Researcher: The target is an Arm DNA-binding domain-containing protein from Flavobacteriaceae. The site spans helices, strands and loops, mixing hydrophobic and charged residues.

Target: MQTNSTFSVLFFTRKPRGKSKNHSVYARVTINGKCSEISLKRSVSLNNWDSHKGRALGNNEKARVLNLYLDRVYNKFLDCHKQLIEEGISL

Starting antibody Fv: VH: QVQLVQSGAEVKKPGASVKVSCKASGYLLFILQLNWVRQAPGQGLEWMGWIDLDGDDTNYAQKVQGRVTMTADTSTSTAYMDLRSLRSDDTAVYYCARFTDIVNFPFFFGRDVWGQGTTVTVSS VL: DIVMTQTPLSLSVTPGQPASISCKSSQSLVDDDGRTYLYWYLQKPGQPPQLLIYEASNRASGVPDRFSGSGSGTDFTLKISRVEAEDVGIYYCMQGYDDSPTFGQGTKVEIK

Modelled complex:
């Protein structure tokens, strides 16, 4: 059982690969100082991204859909981290 | 630990369909995207497509576009690949796999997970 | 699709001797952050493929240090410093640069 486990998720963007103009959305999961990054296979223009909040900007449908997806991804990571702790798996 | 366990071998006639299952045991967290790869006898590896395990998105190789459907059931941690209108050149071993081409969670860093393979034989 | 071309397609090696396999991509596999999306796999007879090298030069967990990967851009090389009997199989390069991964044709490595 870990008593001082830290857990965070940051959503961020990277420059596109290939010919796309839109930036790719990634998740960075940090557990006890160790980082892993996963592409979420979603894109957003840099002007429509709030890097402080790690969320899409705007009140349009595109932003709402992306932000709902990011919320689901966050909850999946949180649930998986909880399960690993409950099963005593050291990260 | 994480394993991908696939359904058993299938023998089918041309024109039929096959549905291969792939069950993940262990933590689903690290499998955000599941790939399907096939290998015909004596041939190389051929990527068929991937599915986002939430089922929100799929991407199919052009060669099988229109004949393949990839789905997932998160309640059973099982993914499925359904290939329709089978032809003799669909005879292959079909693998499900999680590639390491995306940065992994810490305890699986630098590793792939592959199923054991499912042999599908299409013969008249 | 990004085309991956391997040479040679077949290689017969005396045990204990080095082996080298080339993989060329039809476009650069390096992103703006300098990451290289080139992977090497070994498929032993009757087994699923197993990862040897990720991101061009990093050995996967449990892979012996006689395996090394190098290269950048479009030209990549897998080297085995001393081929052993357990290294027999078919070696594949794969790109993970775009949404549609592709494999090279494979290189069959045999012991003579």
């Amino acid at each position: 059982m870990q008593t001082n486990s830290t857990f965070s998720v940051l959503f961020f963007t990277r420059k596109p690969r290939g010919k796309s103009k839109n930036h790719s959305v990634y998740a960075r999961v940090t557990i006890n100082g160790k980082c892993s990054e996963i592409s979420l296979k979603r894109s957003v223009s840099l002007n429509n991204w709030d890097s402080h909040k790690g969320r899409a900007l705007g009140n349009n449908e595109k932003a709402r859909v992306l932000n709902l997806y990011l919320d689901r991804v966050y909850n999946k990571f949180l649930d998986c981290h909880k399960q690993l702790i409950e099963e005593g798996i050291s990260l | 630990q994480v394993q991908l366990v696939q359904s058993g071998a299938e023998v089918k006639k041309p024109g039929a369909s096959v549905k291969v299952s792939c069950k993940a045991s262990g933590y689903l967290l690290f499998i955000l995207q599941l790939n399907w790869v096939r290998q015909a006898p004596g041939q190389g590896l051929e990527w068929m497509g991937w599915i986002d395990l939430d089922g929100d998105d799929t991407n199919y190789a052009q060669k099988v576009q229109g004949r393949v459907t990839m789905t997932a059931d998160t309640s059973t941690s099982t993914a499925y690949m359904d290939l329709r209108s089978l032809r003799s050149d669909d005879t292959a071993v079909y693998y499900c796999a999680r590639f390491t081409d995306i940065v992994n969670f810490p305890f699986f860093f630098g590793r792939d997970v592959w199923g054991q393979g499912t042999t599908v034989t299409v013969s008249s | 699709d990004i085309v991956m071309t391997q040479t040679p397609l077949s290689l017969s090696v005396t045990p204990g001797q080095p082996a080298s396999i080339s993989c060329k991509s039809s476009q650069s596999l390096v992103d703006d952050d300098g990451r290289t999306y080139l992977y090497w796999y070994l498929q032993k007879p009757g087994q699923p493929p197993q990862l040897l090298i990720y991101e061009a030069s990093n050995r996967a967990s449990g892979v012996p240090d006689r395996f090394s990967g190098s290269g950048s851009g479009t030209d990549f090389t897998l080297k085995i410093s001393r081929v052993e009997a357990e290294d027999v199989g078919i070696y594949y390069c794969m790109q993970g640069y775009d949404d549609s991964p592709t494999f090279g044709q494979g290189t069959k490595v045999e012991i003579k």

Modeller: All structures and outcomes here are predictions, so real binding may differ. Numbering runs sequentially along each chain.

Researcher: What does phenylalanine in place of heavy-chain Gln33, in CDR-H1, do?

Modeller: It is predicted to strengthen binding greatly. Glutamine only grazes target Lys41, whereas phenylalanine packs against Leu40 and Lys41, probably covering their hydrocarbon portions. Heavy-chain Trp50 also gains contact with that lysine. This candidate becomes the incumbent, the design that subsequent changes build on.

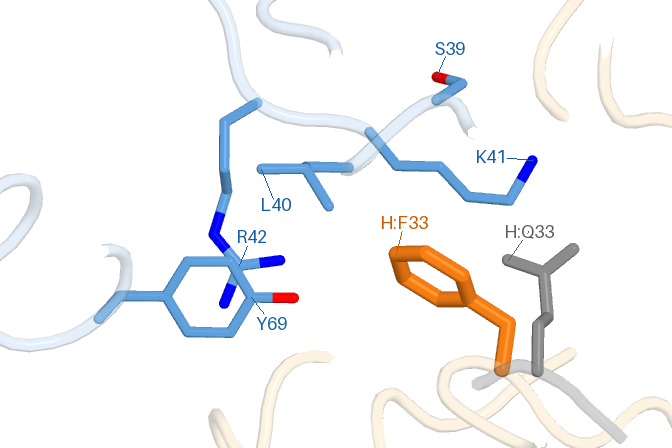
Phenylalanine (orange) in place of heavy-chain Gln33 (gray), with target Leu40 and Lys41 (blue). Throughout, dashed lines are the polar contacts of just the one model drawn; only those that persist from model to model count as bonds in the text.

Researcher: And phenylalanine in place of both heavy-chain Tyr27 and Ile102?

Modeller: The modelled interface improves, and both are kept. Position 27 loses its hydrogen bond to target Glu87 and some packing. In CDR-H3, position 102 goes from marginal contact to lying against target Ser36, Glu37, Ile38 and Phe77. That may outweigh the loss, but neither change is isolated.

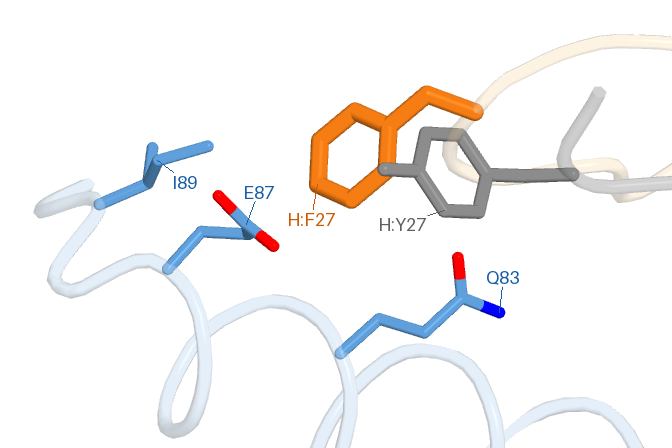
Phenylalanine in place of heavy-chain Tyr27, old binder superimposed, with target Gln83, Glu87 and Ile89.

Researcher: Leucine in place of heavy-chain Phe27, with lysine in place of light-chain Tyr97?

Modeller: This candidate ranks lower. Leucine keeps target Glu87 but loses Gln83 and Ile89. Lysine gives up tyrosine's packing and backbone hydrogen bond with target Arg17, perhaps through charge repulsion.

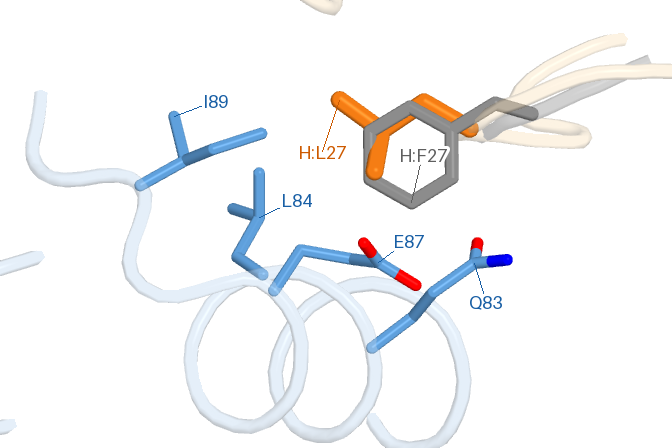
Leucine in place of heavy-chain Phe27, with target Gln83, Glu87 and Ile89.

Researcher: What about proline in place of heavy-chain Leu32?

Modeller: It is predicted to be deleterious. Leucine rests against target Ile38 and Lys76, while proline hardly reaches Ile38. Its short, rigid ring probably fits this space poorly.

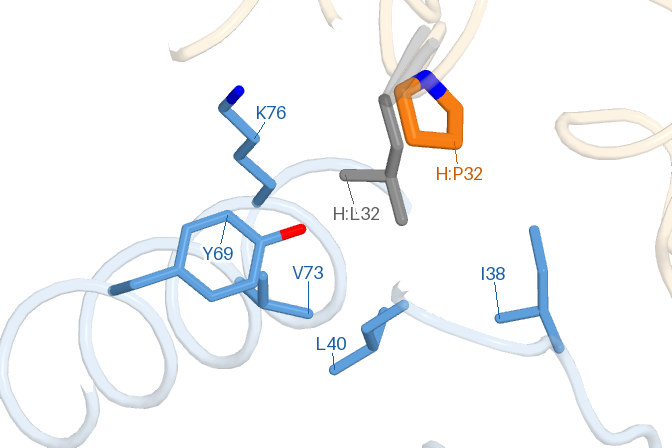
Proline in place of heavy-chain Leu32, with target Ile38 and Lys76.

Researcher: Leucine in place of heavy-chain Phe33, with glycine and aspartate in place of light-chain Asp33 and Gly96?

Modeller: Together they are predicted to weaken binding. Leucine loses target Leu40, and glycine removes a salt bridge to target Arg14. The new aspartate pairs with target Lys41, apparently without compensating.

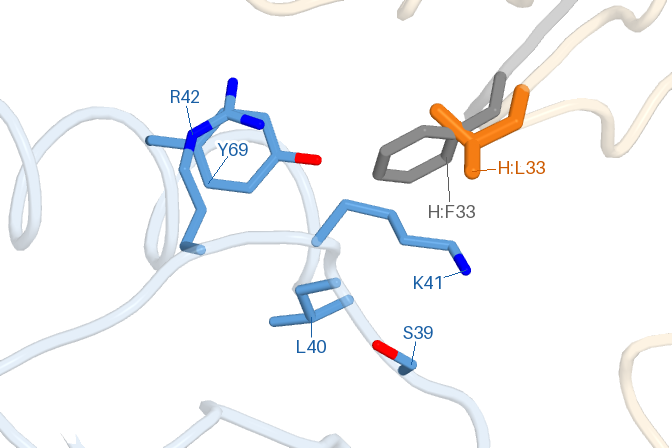
Leucine in place of heavy-chain Phe33, with target Leu40 and Lys41.

Researcher: Tryptophan in place of heavy-chain Phe33, and tyrosine in place of light-chain Asp99?

Modeller: The pair is predicted to be neutral, so the incumbent stays. Tryptophan keeps phenylalanine's contacts and adds target Ile38. Tyrosine trades a salt bridge with target Lys41 for packing and a hydrogen bond to Ser39. Gains and losses may cancel.

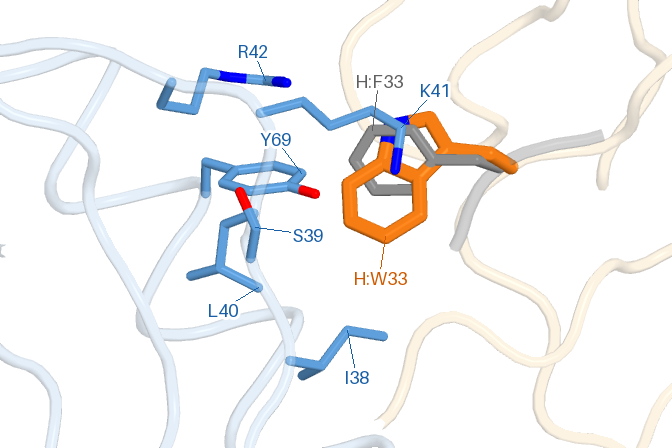
Tryptophan in place of heavy-chain Phe33, with target Ile38, Leu40 and Lys41.

Researcher: Glutamate and proline in place of heavy-chain Asp101 and Phe107, plus phenylalanine in place of light-chain Tyr97?

Modeller: This candidate ranks higher and becomes the incumbent. Glutamate, one carbon longer, keeps target Ile38 and adds a salt bridge to Lys41. Proline brushes target Ser36, replacing a ring with no lasting contact. Phenylalanine holds target Arg17 as tyrosine does. The salt bridge is a plausible cause, though the changes cannot be separated.

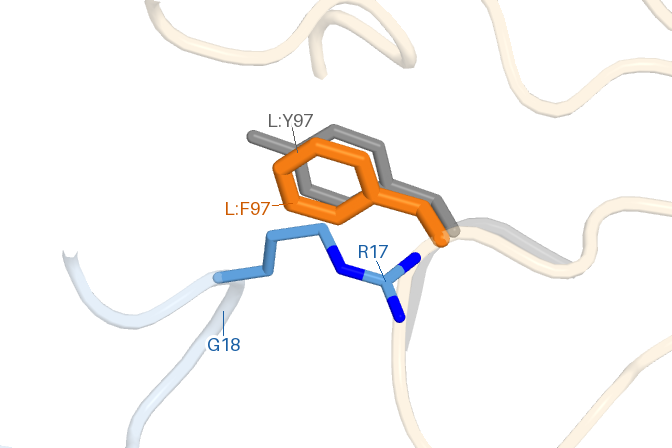
Phenylalanine in place of light-chain Tyr97, with target Arg17 and Gly18.

Researcher: Tyrosine and aspartate in place of heavy-chain Phe27 and Gly55?

Modeller: The modelled interface deteriorates. Tyrosine hydrogen-bonds to target Glu87 but loses Gln83. In CDR-H2, aspartate engages target Arg42 and Tyr69, which glycine only skims. However, CDR-H3 loses contacts with target Ser36 and Glu37, which may cost more.

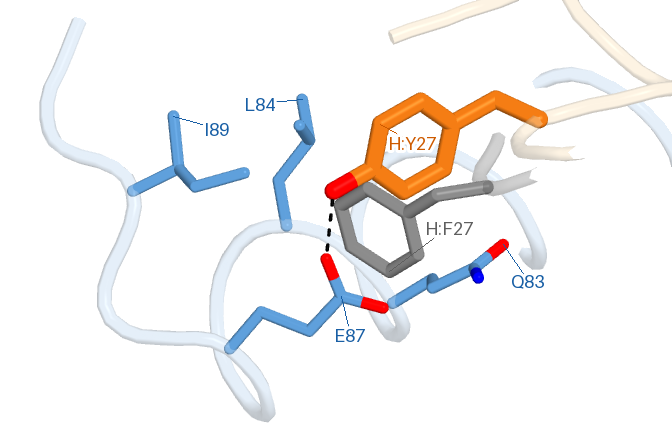
Tyrosine in place of heavy-chain Phe27, with target Gln83, Glu87 and Ile89.

Researcher: How does phenylalanine in place of heavy-chain Leu28 fare?

Modeller: It is predicted to destabilize the complex. Leucine sits against target Cys80, Gln83 and Leu84, with a backbone hydrogen bond to Gln83. Phenylalanine keeps none of this, suggesting that its ring fits poorly against this helix.

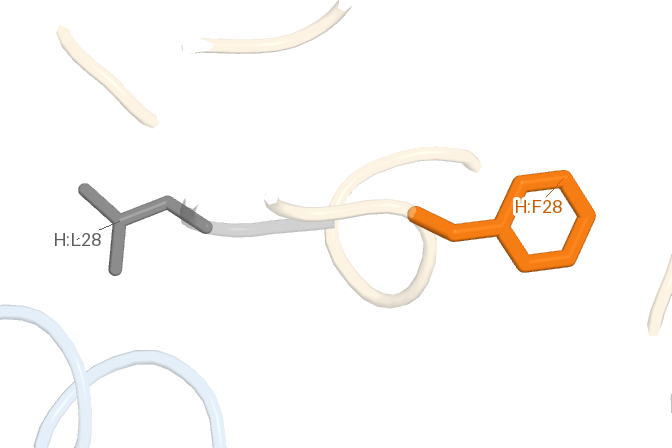
Phenylalanine in place of heavy-chain Leu28, old binder superimposed, with no target residue near enough to draw.

Researcher: Tyrosine, serine and leucine in place of heavy-chain Phe27, Phe105 and Phe108?

Modeller: That combination ranks lower. Tyrosine loses target Gln83, serine preserves the backbone hydrogen bond to Ser36, and leucine keeps Leu91 while adding Val29. Heavy-chain Leu32 also loses target Lys76. These modest shifts identify no single cause.

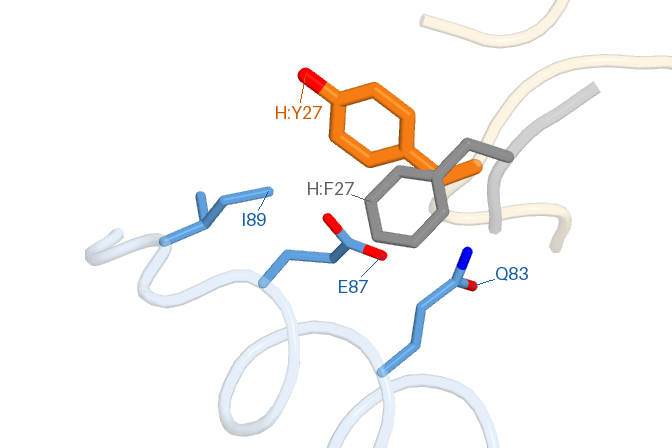
Tyrosine in place of heavy-chain Phe27, with target Gln83, Glu87 and Ile89.

Researcher: Tyrosine and glycine in place of heavy-chain Phe27 and Phe33, with tyrosine in place of light-chain Arg35?

Modeller: Binding is predicted to weaken sharply. Glycine has no side chain to cover target Leu40 and Lys41, and removing arginine breaks a salt bridge to target Glu37. Heavy-chain position 27 loses target Ile89, and the neighbouring leucine loses its helix packing.

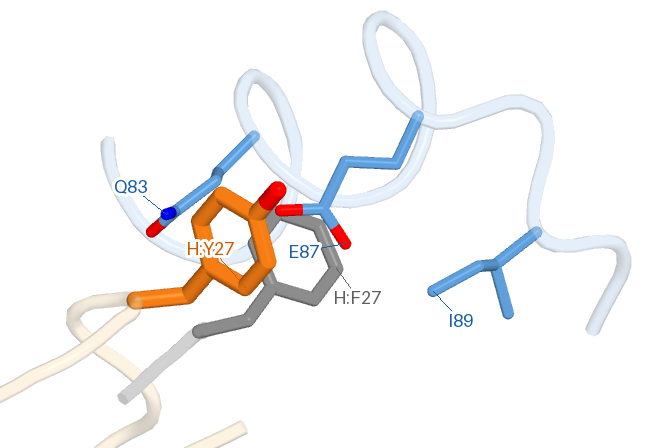
Tyrosine in place of heavy-chain Phe27, with target Gln83, Glu87 and Ile89.

Researcher: Glutamine in place of heavy-chain Leu28, and valine in place of both heavy-chain Ile31 and Asp52?

Modeller: This candidate ranks far lower. Polar glutamine scarcely meets the helix that leucine covers. Position 31 loses its backbone hydrogen bond to target Lys76, and valine at 52 cannot reproduce aspartate's salt bridge to target Arg42 or hydrogen bond to Tyr69.

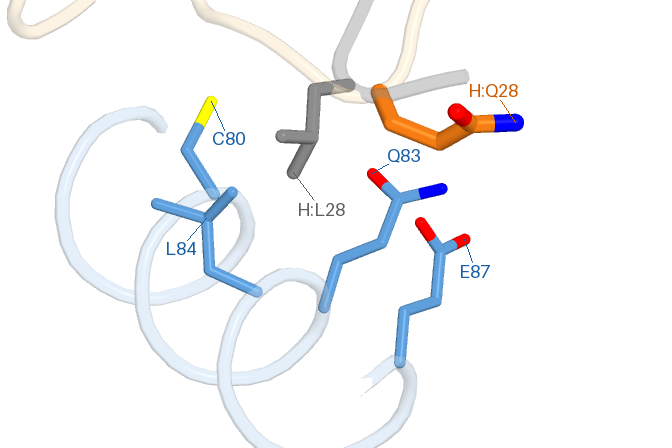
Glutamine in place of heavy-chain Leu28, with target Cys80, Gln83 and Leu84.

Researcher: And tyrosine in place of heavy-chain Leu32?

Modeller: It is predicted to be strongly deleterious. Tyrosine keeps target Ile38 and Lys76 and adds Val73 and Phe77, but heavy-chain Leu28 loses target Gln83 and Leu84. The bulkier ring may displace CDR-H1, gaining local contacts at the loop's expense.

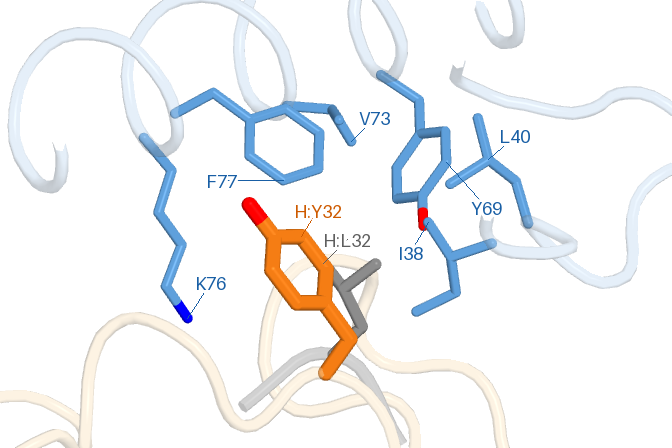
Tyrosine in place of heavy-chain Leu32, with target Ile38, Val73, Lys76 and Phe77.

Researcher: Glutamate and leucine in place of heavy-chain Asp54 and Phe108?

Modeller: They are predicted to destabilize the complex. Glutamate retains the salt bridge to target Lys76 and adds a backbone hydrogen bond to Arg72, while leucine adds target Leu84. The cost may lie elsewhere: heavy-chain Ile31 and Leu32 lose target Lys76, and heavy-chain Val103 loses its backbone pairing with target Glu37.

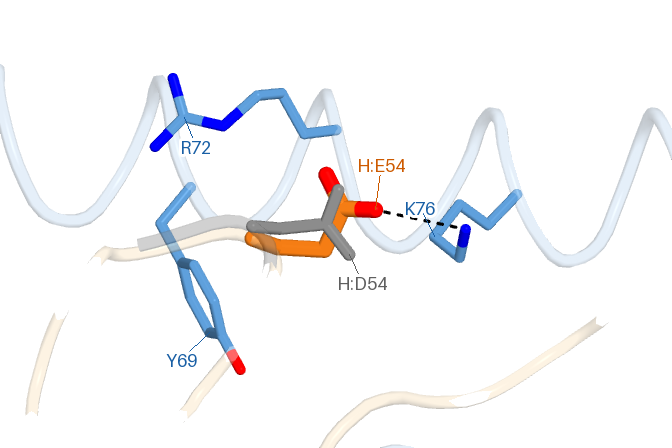
Glutamate in place of heavy-chain Asp54, with target Tyr69, Arg72 and Lys76.

Researcher: Phenylalanine and aspartate in place of heavy-chain Leu28 and Gly55?

Modeller: The modelled interface deteriorates. Phenylalanine reaches target Ile89 but stops packing against Cys80 and Gln83. Aspartate again engages target Arg42 and Tyr69, while CDR-H3 loses contacts with target Ser36 and Ile38. The added salt bridge seems insufficient.

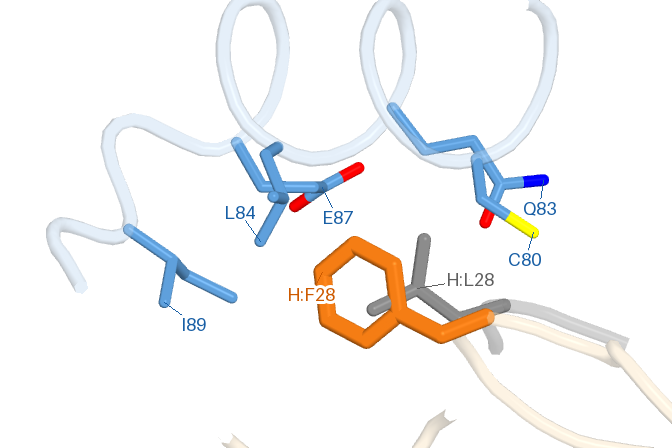
Phenylalanine in place of heavy-chain Leu28, with target Cys80, Gln83, Leu84 and Ile89.

Researcher: Which design is best overall?

Modeller: The incumbent, carrying heavy-chain Phe27, Phe33, Glu101, Phe102 and Pro107, and light-chain Phe97. It ranks far higher than the start, with a confidently predicted interface.

Its sequence: VH: QVQLVQSGAEVKKPGASVKVSCKASGFLLFILFLNWVRQAPGQGLEWMGWIDLDGDDTNYAQKVQGRVTMTADTSTSTAYMDLRSLRSDDTAVYYCARFTEFVNFPPFFGRDVWGQGTTVTVSS VL: DIVMTQTPLSLSVTPGQPASISCKSSQSLVDDDGRTYLYWYLQKPGQPPQLLIYEASNRASGVPDRFSGSGSGTDFTLKISRVEAEDVGIYYCMQGFDDSPTFGQGTKVEIK

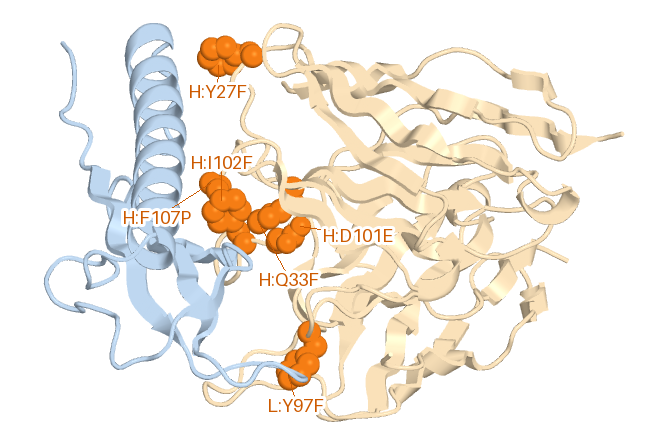
The final complex, with the target pale blue, the binder pale orange and changed side chains as orange spheres.

Researcher: What does this target want from a binder?

Modeller: The predictions most clearly favor an aromatic ring at heavy-chain 33, over target Leu40 and Lys41, and leucines at heavy-chain 28 and 32, against the helix and target Ile38. Combined changes also support phenylalanine at heavy-chain 27 and 102, and a ring at light-chain 97 beside target Arg17.

Around this packing, the favored design matches charges. Acidic residues at heavy-chain 52, 54 and 101 meet target Arg42, Lys76 and Lys41, while light-chain Asp33 and Arg35 pair with target Arg14 and Glu37.

The predictions disfavor phenylalanine at heavy-chain 28, proline or tyrosine at 32, and probably smaller residues at 33. Extra contacts tend not to help when they loosen CDR-H1 from the helix or CDR-H3 from the target's Ser36 to Ile38 strand.